Fitting a nanobody to a MarR-type helix-turn-helix protein

The starting design is a nanobody that rests all three CDR loops against its target, an HTH marR-type domain-containing protein from unclassified Candidatus Micrarchaeota.

Target sequence: MDNLRPLLKLKACRSILALKDVTQEWYISKLAGQSEATYVFTTCLVRKLQNLGLVECKPKGRAKIVKLTEKGMSLANSLEDMVKLTKLSANP

Starting nanobody: QVQLQESGGGLVQAGGSLRLSCVASGRLSSDTVMVWFRQAPGKERKFVAAIDREFIEYAESVKGRFTISRDNAKNTVHLQMNSLKPEDTAVYYCHSIDTDTGLDYWGKGTQVTVSS

Here is the predicted structure of the unmutated complex.
């Protein structure tokens, strides 16, 4: 549960779900913008995800591009399914 | 505690160059990301450039004109600003982020004014 709790925050979920779009080159400031998060939050999140084996960082020149690993994509799919279940429920 | 001190700001004509420095006092971890932000009057603070141990990122508006570099022996980060434009006028802030702990620190800023 300790590793899961920070990943369930709204901005973390937005970031993980954004990374599913493999057509984008996700450098940190772009991911932050898409997720409505600060650069500080996003760079710390990426470090945490990398430590959990959920993302990898690939060089492009001197820049770093964030990508989901196979494990990370599995987590992202599970998060997406959770979101879909809440949308299919009657809203109070 | 980390304290950050920027220097190198000033008044320069469009097309000119300035070199900003940010000196950290205190211990920085190897996982520290150093960032330059800027804030024009009445506007929000905007990302300019970042450097960690291996990687560098630039805002699109400064790519090819600005260069960030780091001297770990002197705990110093530099921002070389070339081909300056009036829209680069802002207070420039140095920011350190320890990505393991989430601790971050801001400098007090240095004014850059680019006249046409």

All structures and binding effects described here are computed predictions, not measurements. Residues are numbered sequentially along each chain, without an antibody numbering scheme.

The binder's V35, A50, I97 and framework residue F47 gather around target Y39. Along that target helix, binder I97 and T99 meet T43, while binder D31 and D100 form salt bridges with R47. In CDR2, D52 pairs with target K64, F55 lies against target strand residues, I56 bonds to the backbone of target R62, and E57 hydrogen-bonds to target I28 and S29.

What does I97Y/D98M do to this design? It is predicted to destabilize the complex greatly. Binder I97 fits against target Y39, V40 and T43, whereas D98 has no lasting contact. The mutant cannot be placed reliably on the target. Tyrosine may be too bulky here, though D98M could also contribute.

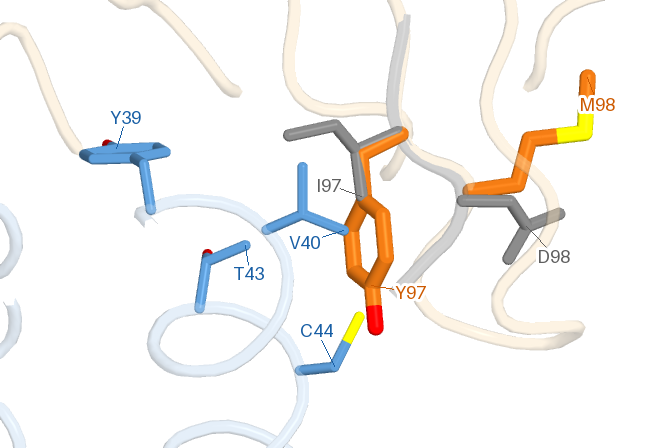
I97Y/D98M overlaid on the earlier pose, with old side chains gray, new ones orange, and target Y39, V40, T43 and C44 blue. These views use one predicted model apiece and draw its polar contacts as dashes; the text counts only contacts that most of the models share.

How does F55Y/I56N compare with the start? Predicted binding is essentially unchanged, and the start remains the running best. Y55 keeps the ring's contacts with target P59, A63 and K64 and adds R62. N56 loses the packing against target R62 but retains the backbone hydrogen bond, which needs no particular side chain.

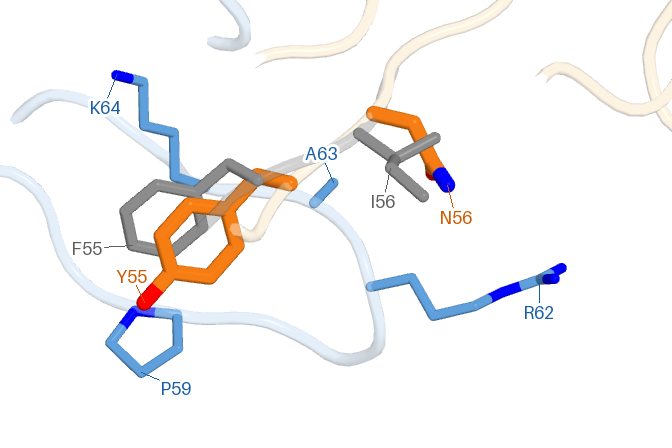
F55Y/I56N beside target P59, R62, A63 and K64.

What follows from E57F/T99L? The predicted loss is large, and no dependable pose emerges. Phenylalanine cannot accept the hydrogen bonds that E57 makes with target I28 and S29, a plausible cause. However, T99L also alters a residue lying against target T43 and R47.

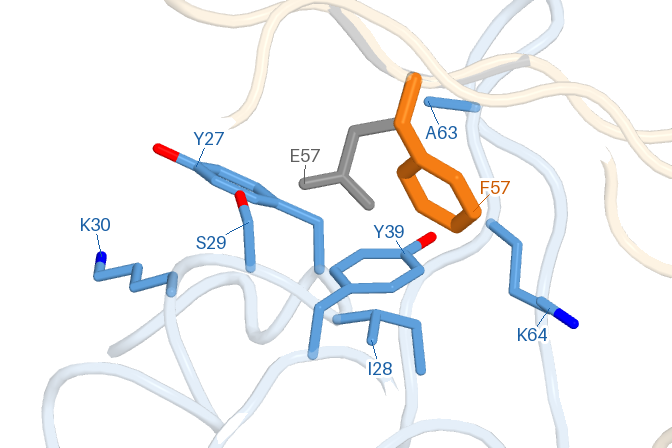
E57F on the earlier pose, near target Y27, I28, S29 and Y39.

How does I56T/D100G fare? Predicted binding is improved, and this mutant becomes the running best. T56 keeps the backbone bond to target R62 without isoleucine's packing, while G100 gives up the salt bridge to target R47. These lost contacts do not explain the gain, but they suggest that D100 is dispensable while binder D31 still pairs with that arginine.

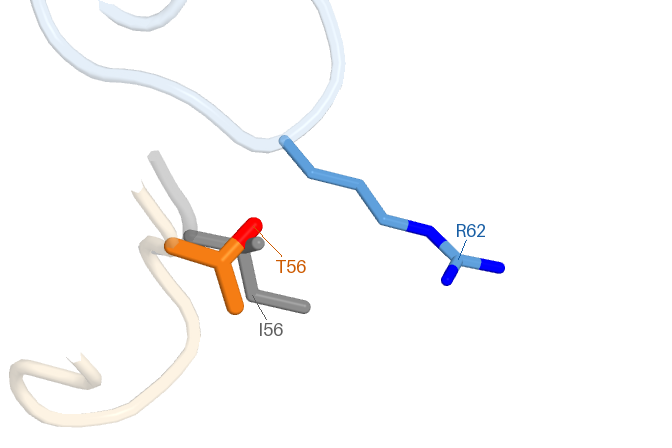
I56T next to target R62.

With T56 and G100 carried forward, what does E54V/I97V do? It is predicted to be harmful. Binder position 54 only grazes target R62 before and after. I97 touches target V40 and T43 in the running best, and the shorter valine reaches only V40. Either the reduced packing or the removal of E54's charge could matter.

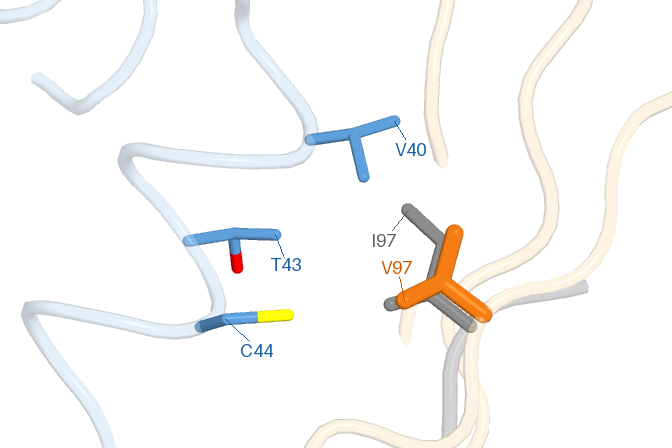
I97V facing target V40, T43 and C44.

What is the effect of V35I/E57P? Predicted binding is sharply reduced, with the mutant's placement left uncertain. Proline has no side-chain acceptor for target I28 and S29, and it constrains the CDR2 backbone. Isoleucine also adds bulk where binder V35 already meets target Y39, so either change may be responsible.

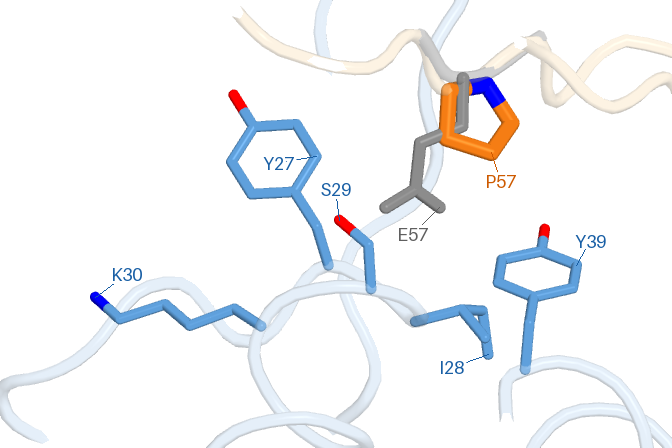
E57P superimposed on the earlier pose beside target I28, S29 and Y39.

And E57V/T99Y? This pair is predicted to be very harmful and yields no trustworthy pose. Valine removes the carboxylate that bonds to target I28 and S29, while tyrosine puts a large ring where T99 hydrogen-bonds to target R47. The shared outcome of three nonpolar replacements suggests that binder position 57 needs its polar bonds, although each has a companion mutation.

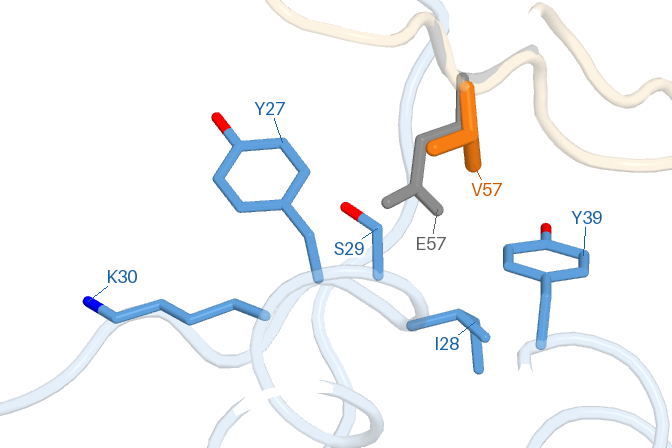
E57V on the earlier pose, with target Y27, I28, S29 and Y39.

What happens with T99S/G102D? The result is a predicted loss. Binder T99 both packs against and hydrogen-bonds to target R47, while G102 has no persistent partner. The new contacts are uncertain, but serine lacks threonine's methyl group, and replacing glycine may restrict the shape of CDR3.

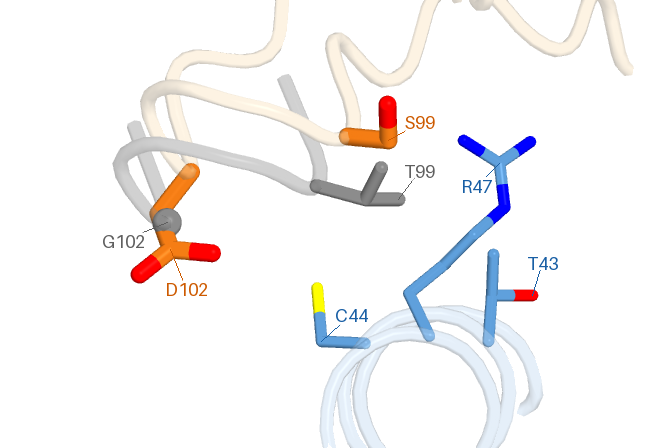
T99S/G102D near target T43, C44 and R47.

How does CDR1 take D31W/V33H? The mutations are predicted to destabilize the complex severely, and the model settles on no reliable arrangement. Tryptophan cannot reproduce D31's salt bridge with target R47, which may matter more now that binder D100 is gone. Histidine also enlarges a position that only brushes target T43.

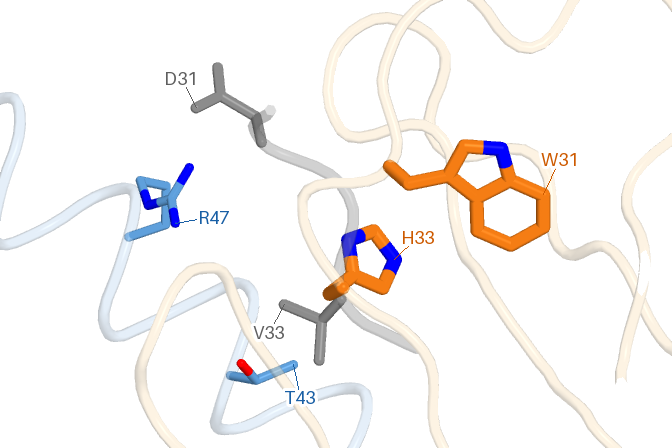
D31W/V33H laid over the earlier pose beside target T43 and R47.

What does F55Y/I97W bring? It brings a large predicted loss, with no clear binding pose. Tyrosine at binder position 55 is tolerated alongside I56N, so suspicion falls on tryptophan. Like tyrosine at 97, it may be too large for the space isoleucine occupies against target V40 and T43.

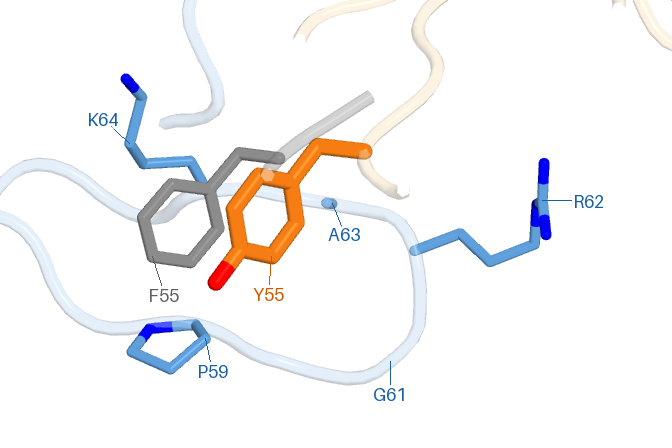
F55Y among target P59, G61, R62, A63 and K64.

What comes of E57D/I97V? It is predicted to stabilize the complex greatly and becomes the running best. D57 preserves the hydrogen bonds to the target's I28 and S29 backbone and to the S29 side chain, while its packing shifts from I28 to Y39. V97 touches only target V40, and binder framework residue K63 gains a hydrogen bond to target Y27.

The shorter acid may draw the binder closer while holding the same bonds. Since I97V also appears in a losing mutant, E57D is the likelier source of the gain, but neither mutation is tested alone.

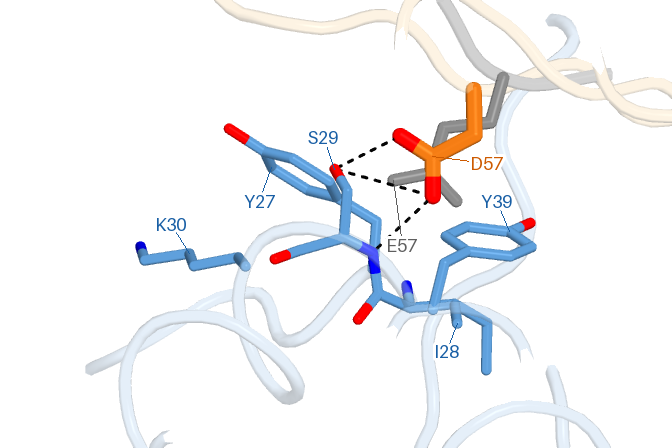
E57D with target Y27, I28, S29, K30 and Y39.

With D57 and V97 now carried forward too, how does D57K/H95Q fare? Predicted binding is greatly reduced, and the pose becomes uncertain. Lysine reverses the charge and cannot accept hydrogen bonds from the backbone of target I28 and S29. That seems the likelier cause, since binder H95 scarcely reaches target V40.

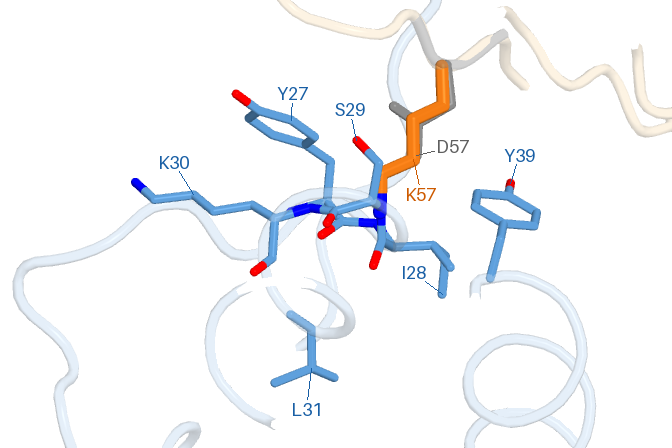
D57K overlaid on the earlier pose near target I28, S29, K30 and Y39.

What does F55L/T56I change? It is predicted to be very harmful. Leucine touches target R62 and K64 but loses the ring's contacts with P59 and A63. I56 keeps the backbone bond and regains its original packing on target R62. A flat ring probably covers the strands better, though the return to isoleucine may share the cost.

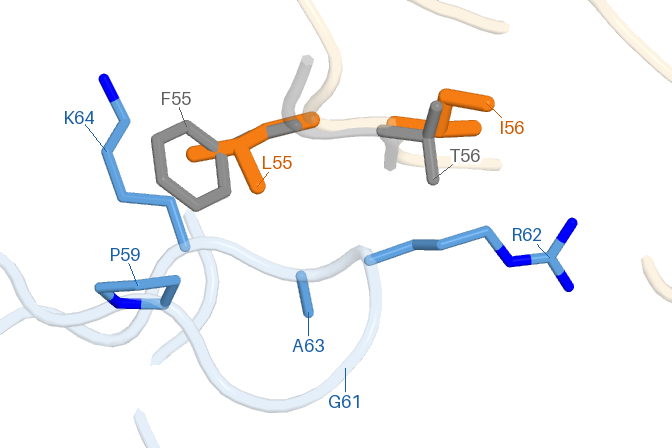
F55L/T56I against target P59, R62, A63 and K64.

How about D52S/T56S? A large predicted loss follows. S52 loses the salt bridge to target K64 and finds no other steady partner, whereas S56 retains the backbone bond to target R62. Binder V35 and T99 also slip away from target Y39 and T43, respectively, so the charge pair may help position the wider interface.

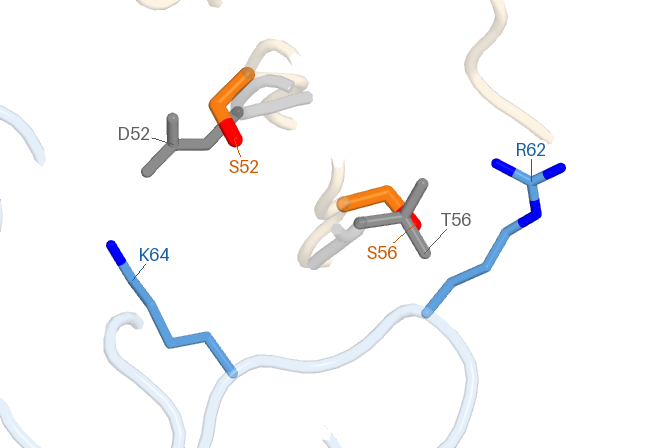
D52S/T56S beside target R62 and K64.

What results from D31Y/D52Q? Predicted binding is again much reduced. Y31 still leans on target R47, and Q52 hydrogen-bonds to target K64, but neither forms a salt bridge. Neutral contacts appear to be poor substitutes for charge pairing, although the two sites' contributions cannot be separated.

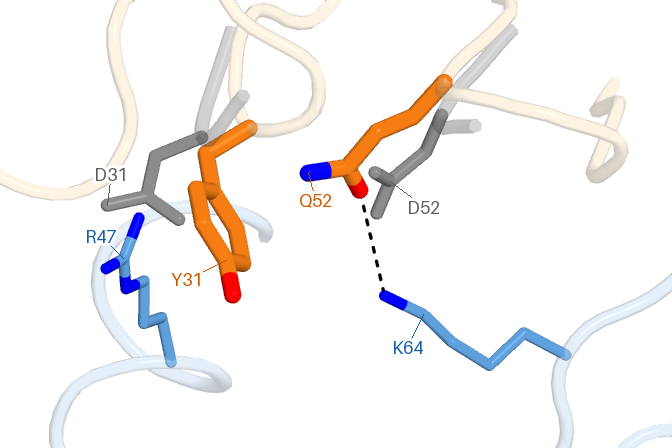
D31Y/D52Q with target R47 and K64.

How does D57E/V97L compare with the running best? It is predicted to destabilize the complex markedly. E57 keeps the hydrogen bonds but trades target Y39 for Y27 and I28, and L97 extends beyond target V40 to T43 and C44. Meanwhile, binder D31 loses its packing on target R47, as does T99 on target T43. The longer side chains may prop the surfaces apart despite their added local contacts.

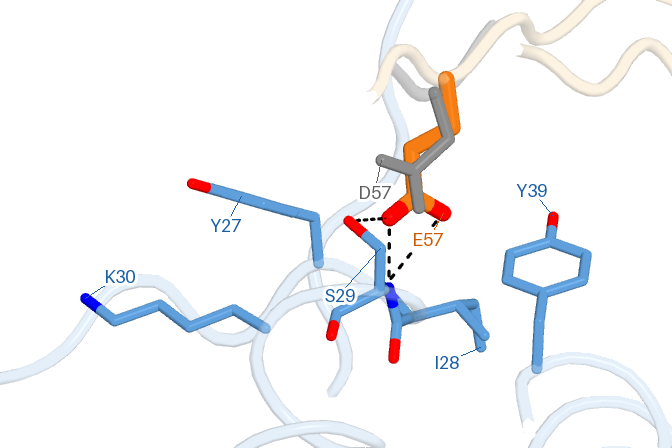
D57E near target Y27, I28, S29 and Y39.

What does D57S/Y58R do? The predicted loss is large, and the mutant has no well-defined placement. Serine is polar, but may be too short or too weak an acceptor to replace aspartate at target I28 and S29. Arginine also introduces positive charge where binder Y58 lightly touches target S29.

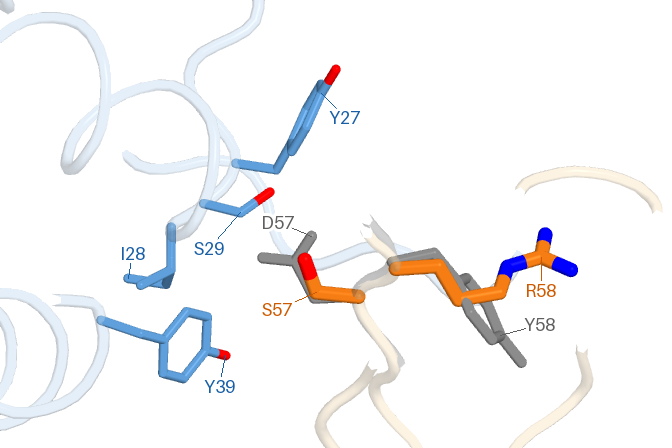
D57S/Y58R on the earlier pose beside target Y27, I28, S29 and Y39.

What is the outcome of F55I/Y58S? The pair is predicted to be strongly harmful. I55 keeps target K64 but loses P59 and A63, echoing leucine, while S58 makes a backbone hydrogen bond to target S29. The binder seems to shift: its V33 gains target Y39 and V40, its D52 takes over target R47 from D31, and its V35 leaves target Y39. The new contacts apparently fail to compensate.

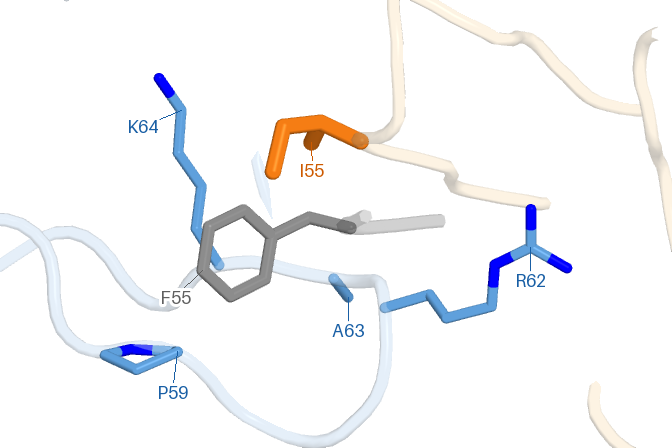
F55I facing target P59, R62, A63 and K64.

The best design overall carries I56T/E57D/I97V/D100G. Its predicted binding is greatly improved over the start, and its interface is modelled with moderate confidence.

Final nanobody: QVQLQESGGGLVQAGGSLRLSCVASGRLSSDTVMVWFRQAPGKERKFVAAIDREFTDYAESVKGRFTISRDNAKNTVHLQMNSLKPEDTAVYYCHSVDTGTGLDYWGKGTQVTVSS

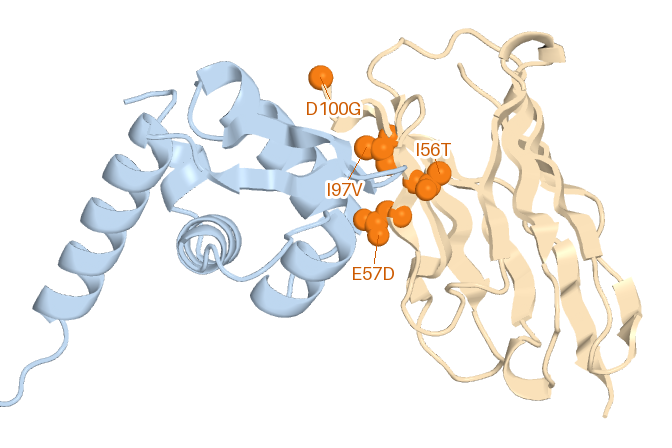
The final complex, with the target pale blue, the binder pale orange and side chains that differ from the start as orange spheres.

For this target, the predictions favor a short acid at binder position 57, bonded to target I28 and S29, together with a compact hydrophobic residue at 97 against target V40. They also favor aspartates at 31 and 52 opposite target R47 and K64, and an aromatic ring at 55 across target P59, A63 and K64. Position 56 bonds through its backbone, with threonine there and glycine at 100 favored as a pair. The best design also keeps binder V35, F47 and A50 around target Y39, T99 against target T43 and R47, and K63 bonded to target Y27.

Because mutations come in pairs, these preferences are inferences. Within that limit, the predictions argue against neutral or positive residues at binder position 57, large rings at 97, lengthening 57 and 97 together, aliphatic replacements at 55, and removing the charges at 31 and 52.